# Designing a nanobody against methylated-DNA-protein-cysteine S-methyltransferase

The target was methylated-DNA-protein-cysteine S-methyltransferase.

Target sequence: MFVRDPKRLAPYVQQLKEYFTGTRRVFDVPIDISEFGTEFQRRVLQAVQRIPYGMTISYGGVATSMPDASSYRSVEHAVALNPVLFFIPDHRVVLSNNQVGTYRLGQQEKIRLIKLEKSHLHGNS

Starting nanobody, numbered sequentially along the chain: QLQLVESGGGLVQAGGSMRLSCAASRNIFLYYMGWHRQAPGKQRELVAKIGVFFPNYADSVKGRFTISRDNTKNTVYLQMNSLKVEDTAVYYCAAIGIFFFDKYWGQGTQVTVSS

The predicted pose of the binder on its target:
């Protein structure tokens, strides 16, 4: 669900605050992209949404997990169109060899997000 | 719609300091905020940006400029120290939403650094 009413945004804001402090790993607010993009693009974003906190997978890994994904390039394009940052965690999708790749907010911000998650999973375990 | 209004610009001698402010018309928590500048005859360039984490700076201003945000006042600041004539430009506040690629610009404030 995309939220435009300020009162309806409060749970999203609260969960983002918790996420950025490292105390929230899973969002439980509704995300509705049913009217966004193509059906293929939505399926890619749904696959990205299933990537667990603190993990990364390659674009090829996303493609292999989907029966109708035929190319790395079509997956990369769909990931780049993510309309709902953080809640659909495309920062968890990286290049082969664990190179980070591009990100809408810049590569440095993508690195920080990956490190945030790993530090609260790896550093606290 | 998010409206951004810059203030704090003016004339300053080289080596001096100046603080710019950018007031937003609504809550900025869901936005990455930034300062850009455009010198006469040049392309607009990013100076600094700040999200929820910490700031990023252009190489030309690192160590001299500091961006900060006060979400309770919906305001972003740019503290500019050790100013150089090359810093003379119109400075624009920008906001980039984390949803749907929303981008907003202020009208700009002139900063003039004299030798």
């Amino acid at each position: 669900m995309f939220v435009r009413d300020p009162k309806r945004l409060a749970p999203y804001v609260q969960q983002l605050k918790e996420y950025f402090t490292g105390t929230r790993r899973v969002f439980d607010v509704p995300i509705d992209i049913s009217e966004f993009g193509t059906e293929f693009q939505r399926r890619v974003l749904q696959a990205v949404q299933r990537i667990p906190y603190g993990m990364t997978i390659s674009y090829g890994g996303v493609a292999t997990s989907m029966p109708d994904a035929s190319s790395y390039r079509s997956v990369e394009h769909a990931v780049a169109l993510n309309p709902v940052l953080f809640f659909i965690p495309d920062h968890r999708v990286v290049l082969s060899n664990n190179q980070v790749g591009t990100y809408r907010l810049g590569q440095q911000e993508k690195i920080r997000l990956i490190k945030l998650e790993k530090s609260h999973l790896h550093g606290n375990s | 719609q998010l409206q951004l209004v810059e203030s704090g610009g003016g004339l300053v001698q080289a080596g001096g300091s100046m603080r710019l402010s950018c007031a937003a018309s609504r809550n900025i928590f869901l936005y990455y905020m930034g300062w850009h500048r455009q010198a006469p005859g040049k392309q607009r360039e990013l100076v600094a940006k700040i999200g929820v984490f910490f700031p990023n700076y252009a190489d030309s201003v690192k160590g001299r400029f500091t961006i900060s945000r006060d979400n309770t006042k919906n305001t972003v600041y740019l503290q500019m120290n050790s100013l150089k004539v090359e810093d003379t430009a119109v400075y624009y506040c920008a906001a980039i939403g984390i949803f749907f690629f929303d981008k907003y610009w202020g009208q700009g404030t002139q900063v003039t650094v004299s030798s």

Nothing was measured experimentally; all structures and binding effects were computational predictions.

## The three CDRs and the surface around target L105

The first step changed G to A at position 97, in CDR3. The starting binder could not be placed reliably on the target, so G97 had no assignable contacts. The model suggested that the change left affinity higher than before. A97 made no consistent contact, so it may have helped by stiffening the loop. This design became the template, the best so far and the basis for the next change.

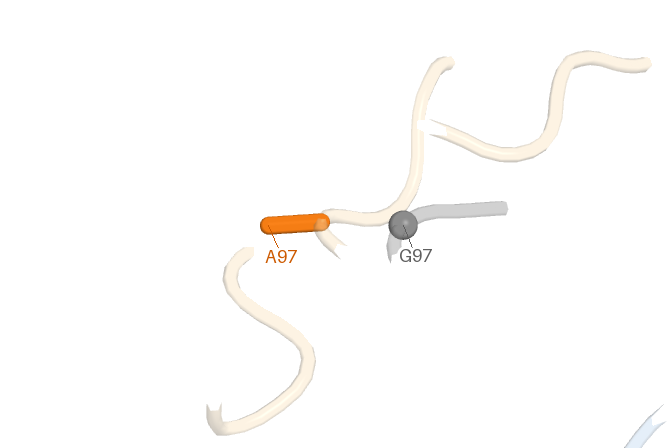
G to A at binder position 97, with no target residue near enough to draw; close-ups show old side chains gray, new ones orange and target residues blue. Only one of the repeated predictions is pictured each time, with dashes for its possible hydrogen bonds; only those that persist from model to model count as bonds in the text.

Next came Y to M at position 32, in CDR1, where the tyrosine lay against target L105. In this binder, the change was predicted to boost binding, and it was kept. M32 touched both target L85 and L105, while binder F100 reached target M1. A flexible, nonpolar chain probably fitted the two leucines better than a rigid ring.

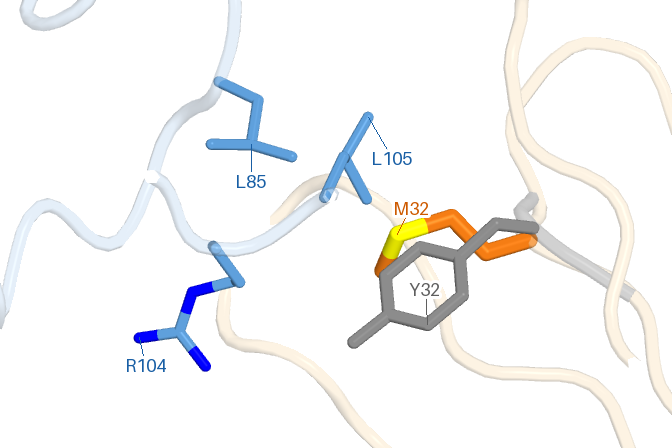
Y to M at position 32, beside target L85, R104 and L105.

The third step paired G to L at position 51, in CDR2, with F to L at position 101. G51 had only grazed target E109, and F101 had covered target N82, P83, L85 and R104. Relative to the template, the pair raised predicted affinity, and both were carried forward. L51 met target F20, F86, L105, E109 and L113, while L101 kept the old partners except N82. Binder K49 gained a hydrogen bond to the backbone of target L105, though some contacts elsewhere lapsed. Filling a largely hydrophobic space with L51 was a plausible cause, but neither change was tested alone.

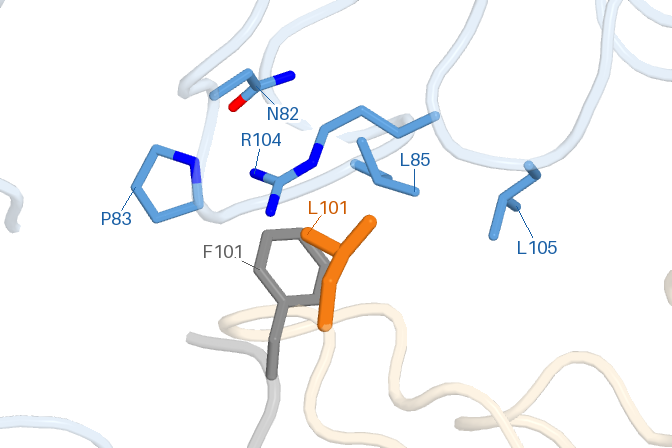
F to L at position 101, beside target N82, P83, L85, R104 and L105.

## The target helices and the L85 backbone

M to I at position 32 was then combined with N to Q at position 56. M32 had rested on target L105 and E109, and N56 had brushed target Q108 and E109. According to the prediction, the pair made the binder far worse at holding the target, and it was dropped. I32 kept only L105, Q56 made just glancing contacts, and binder K49 packed less against target E109. A poorer fit around that glutamate may have contributed.

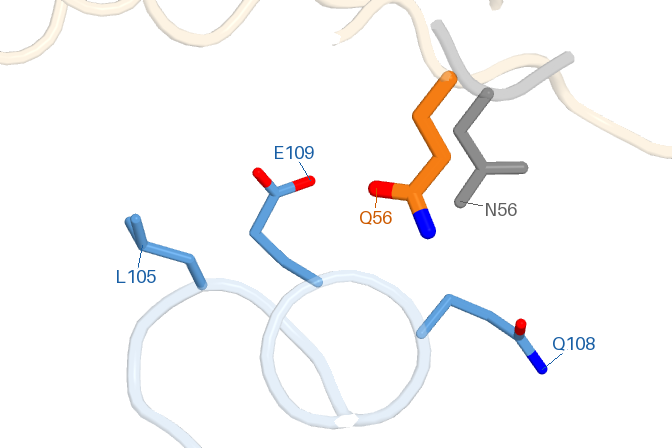
N to Q at position 56, beside target L105, Q108 and E109.

The following step changed P to E at position 55 and I to L at position 98. The P55 backbone had hydrogen-bonded to target R112; I98 had touched target F86 and shared a backbone hydrogen bond with target L85. The model suggested lower affinity than before, so the template stood. E55 preserved its bond, whereas L98 touched target F86 and L105 but lost the bond to L85, a possible source of the decline.

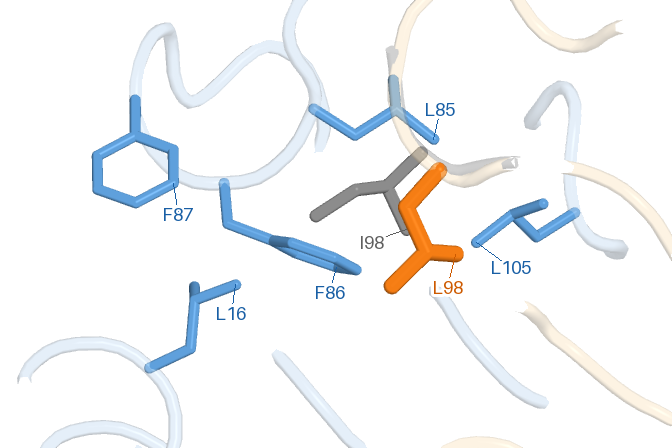
I to L at position 98, beside target L16, L85, F86, F87 and L105.

F to Y at position 54 came together with I to V at position 96. F54 had contacted target F20, R112 and L116, and I96 had contacted target L105. In this binder, the pair reduced predicted binding and was not kept. Y54 lost L116, while V96 still reached L105. Either the added hydroxyl or the shortened side chain could have loosened the nonpolar packing.

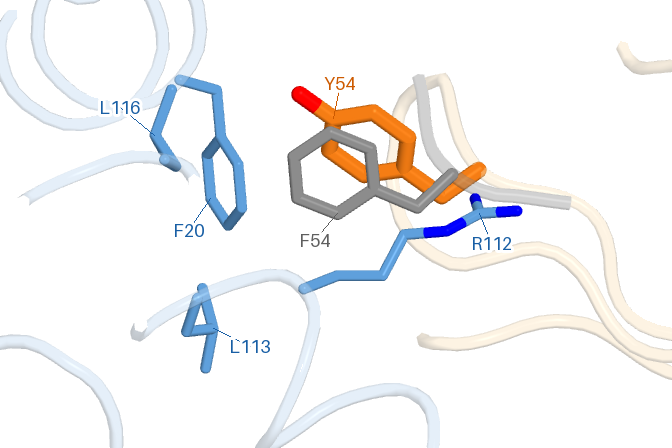
F to Y at position 54, beside target F20, R112, L113 and L116.

I to L at position 98 was then made alone, again replacing the residue that met target F86 and the L85 backbone. With the template as baseline, it lowered computed affinity and was discarded. L98 again touched target F86 and L105 without the backbone bond, and binder I96 lost target L105. Moving the side-chain branch point apparently shifted the main chain out of position.

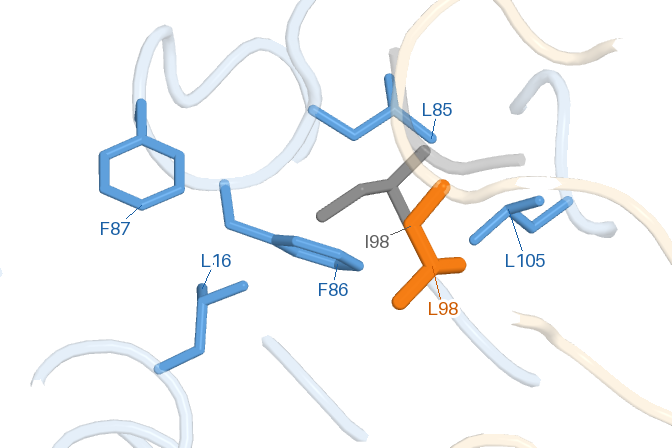
I to L at position 98 alone, beside target L16, L85, F86, F87 and L105.

Another step joined F to N at position 29 with L to V at position 51. F29 had leaned on target L16 and K17, and L51 had sat among target F20, F86, L105, E109 and L113. The resulting binder was predicted to hold the target far less well and was set aside. N29 touched target V13 instead, V51 fell short of E109 and L113, and binder K49 lost its salt bridge to target E109. Reduced hydrophobic burial and the lost charge pair probably mattered, though the two changes could not be separated.

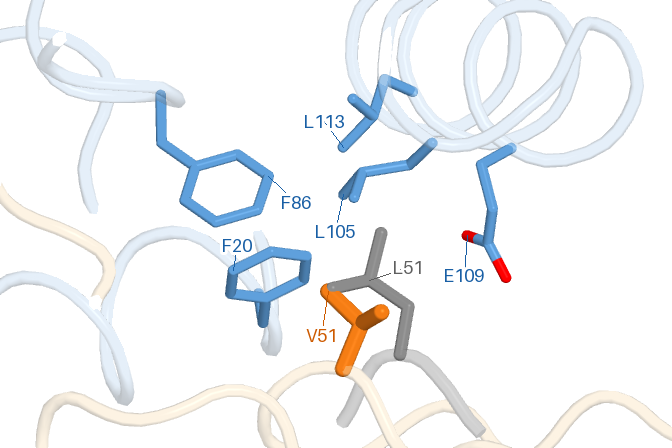
L to V at position 51, beside target F20, F86, L105, E109 and L113.

N to S at position 56 accompanied I to H at position 98. N56 had skimmed target Q108 and E109, while I98 had engaged target L85 and F86. The model put affinity lower than before, and neither change was retained. Yet S56 formed hydrogen bonds to target E109 and R112, and H98 kept both old interactions. The contacts did not explain the loss; placing polar histidine in nonpolar surroundings was one possibility.

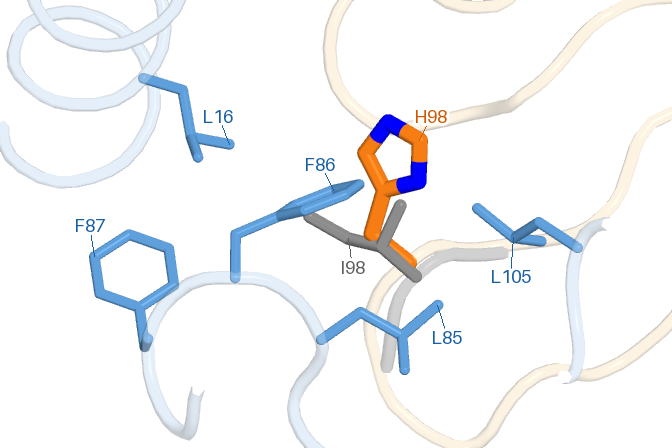
I to H at position 98, beside target L16, L85, F86, F87 and L105.

## CDR3 and the loop around target P83

The next change was F to Y at position 99, whose ring lay against target V84 and F87. In this binder, it reduced modelled binding, so F99 stayed. Y99 made only faint contact with target F2, P83 and V84. The hydroxyl was probably hard to accommodate on this greasy patch and displaced the ring.

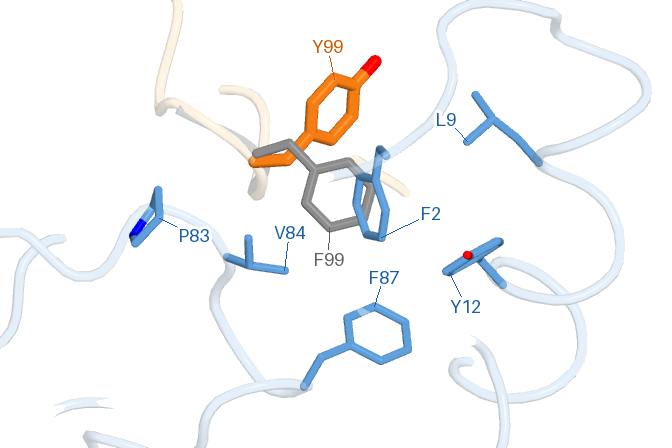
F to Y at position 99, beside target F2, L9, Y12, P83, V84 and F87.

F to W at position 100 replaced a residue that touched target F2 and P83 and shared a backbone hydrogen bond with P83. Compared with the template, it lowered predicted affinity and was rejected. W100 kept the bond but traded target F2 for F36, and binder L51 lost target F20 and L113. The larger ring may have nudged the whole binder aside.

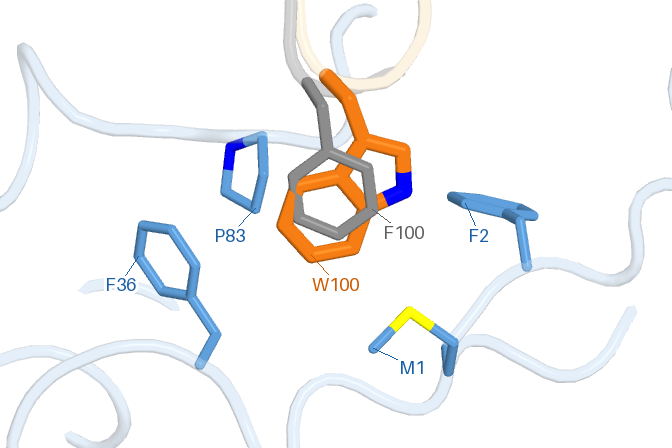
F to W at position 100, beside target M1, F2, F36 and P83.

F to G at position 100 took away the same ring beside target F2 and P83. According to the prediction, this made the binder better at holding the target, and it entered the template. The backbone bond to P83 survived, the backbones of binder G100 and A97 gained hydrogen bonds to target R104, and binder L101 reached target L81. Contacts elsewhere with target V13, L113 and L116 were lost, so those seemed dispensable. Glycine probably let the loop settle where its backbone could do more.

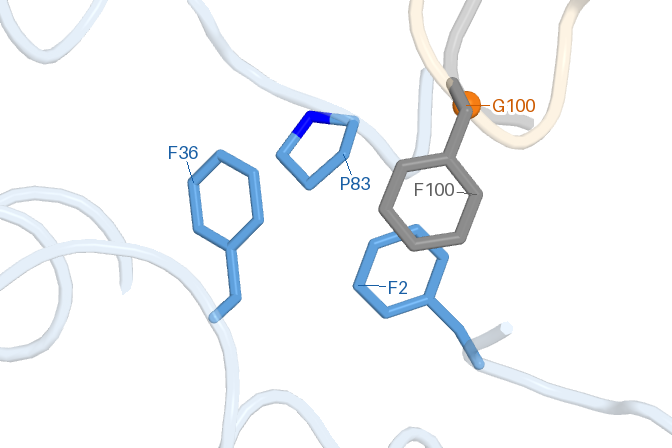
F to G at position 100, beside target F2, F36 and P83.

## Around target R104 and E109

N to T at position 56 followed. In the current template, N56 touched target Q108 and hydrogen-bonded to target E109 and R112. The model left affinity about where it was, and N56 remained. T56 reproduced those contacts, suggesting that a hydroxyl could stand in for the amide.

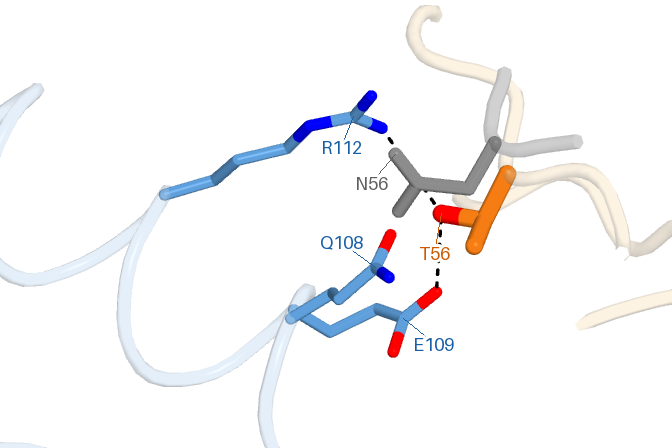
N to T at position 56, beside target Q108, E109 and R112.

G to L at position 100 was paired with L to V at position 101. The G100 backbone had bonded to target P83 and R104, and L101 had touched target L81, P83 and R104. In this binder, the pair sharply reduced predicted binding and was dropped. L100 reached target M1 and kept the P83 bond, but binder positions 97 and 100 both lost their bonds to R104. V101 retained only R104. Added bulk at one position and shorter reach at the next may both have disturbed the loop.

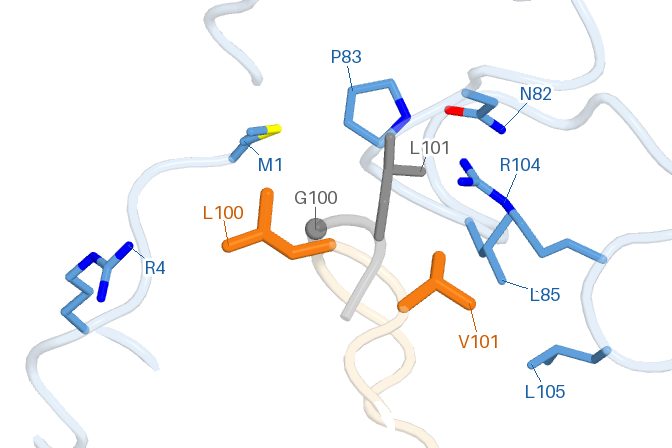
G to L at position 100 and L to V at position 101, beside target M1, R4, N82, P83, L85, R104 and L105.

M to I at position 32 was next tested alone, at the methionine lying on target L105 and E109. Against the template, it lowered computed affinity, so M32 stayed. I32 exchanged target E109 for F86, binder F29 lost target L16 and K17, and binder L51 lost target L105. Like the original tyrosine, branched isoleucine probably lacked the pliability this spot needed.

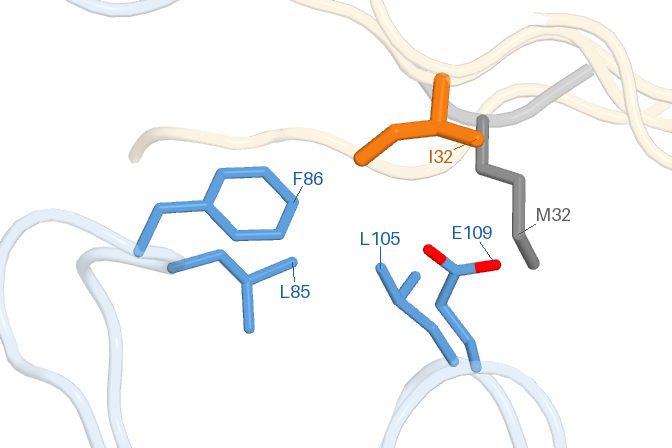
M to I at position 32, beside target L85, F86, L105 and E109.

## Along the target helix from L9 to F20

L to V at position 30 altered a CDR1 residue that contacted target L9 and V13. By prediction, the binder was about as good at holding the target as before, and the template was unchanged. V30 only brushed target V13 and L16, so close packing here apparently contributed little.

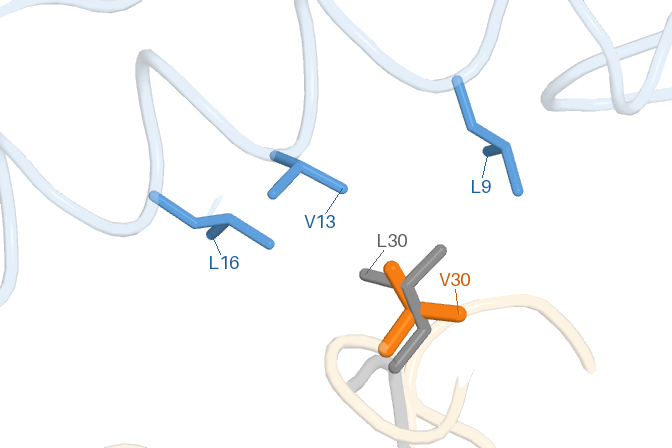
L to V at position 30, beside target L9, V13 and L16.

F to Q at position 54 replaced a ring that now rested on target F20 and R112. The model suggested that affinity stayed roughly level, and F54 was retained. Q54 made only slight contact with R112. The ring therefore seemed unnecessary in this template.

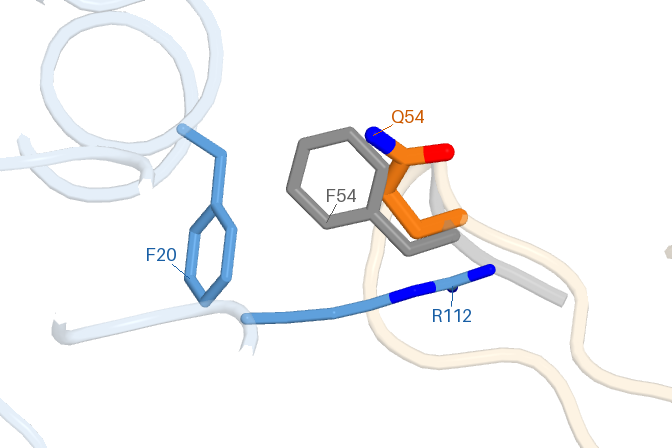
F to Q at position 54, beside target F20 and R112.

L to W at position 30 returned to the leucine beside target L9 and V13. In this binder, the change did not appreciably alter predicted binding and was not adopted. W30 spread across target L9, Y12, V13 and L16, but binder F99 lost target Y12. The gain and loss may have cancelled or, as valine suggested, this position mattered little.

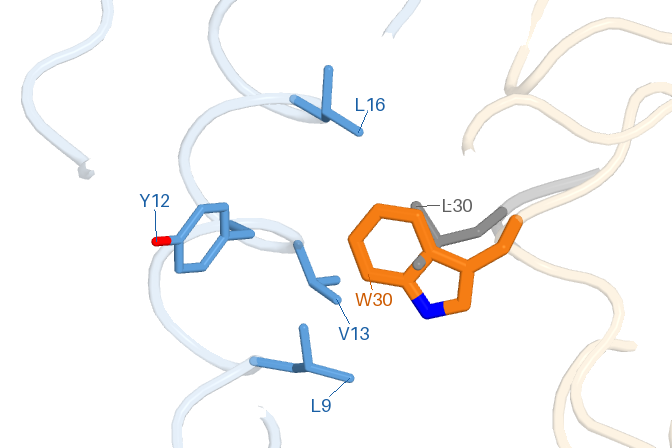
L to W at position 30, beside target L9, Y12, V13 and L16.

## The whole interface

The best design carried G to A at position 97, Y to M at position 32, G to L at position 51, F to L at position 101 and F to G at position 100. It was predicted to bind far better than the starting nanobody, with a confidently modelled interface.

Final sequence: QLQLVESGGGLVQAGGSMRLSCAASRNIFLYMMGWHRQAPGKQRELVAKILVFFPNYADSVKGRFTISRDNTKNTVYLQMNSLKVEDTAVYYCAAIAIFGLDKYWGQGTQVTVSS

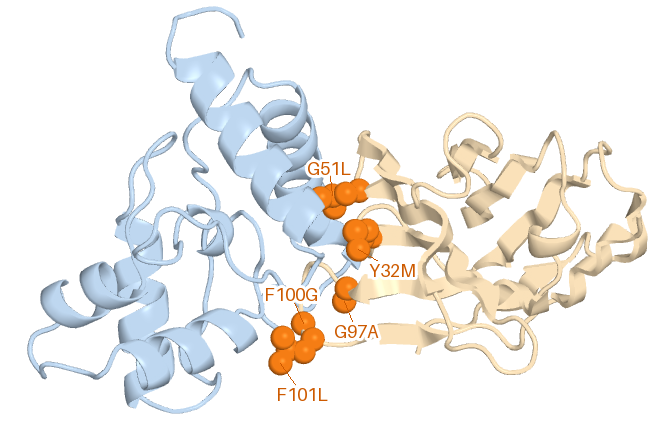
The final complex, with the target pale blue, the binder pale orange and side chains that differ from the start as orange spheres.

The predictions favored a hydrophobic center, with flexible M32 on target L105 and L51 reaching target F20 and F86. Beside it, binder K49 formed a salt bridge to target E109, a small polar N or T at position 56 supplied hydrogen bonds, and binder F29 lay along the target's L16 helix.

In CDR3, they favored backbone hydrogen bonds to target P83, L85 and R104, supported by alanine at 97, isoleucine at 98, phenylalanine at 99, glycine at 100 and leucine at 101. Binder position 30 tolerated both smaller and larger nonpolar residues, and position 54 accepted glutamine.

They disfavored isoleucine or tyrosine at binder position 32, leucine at 98, tyrosine at 99 and large rings at 100. Shortening L51 or L101 and making F29 polar also looked costly, although that evidence came only from paired changes.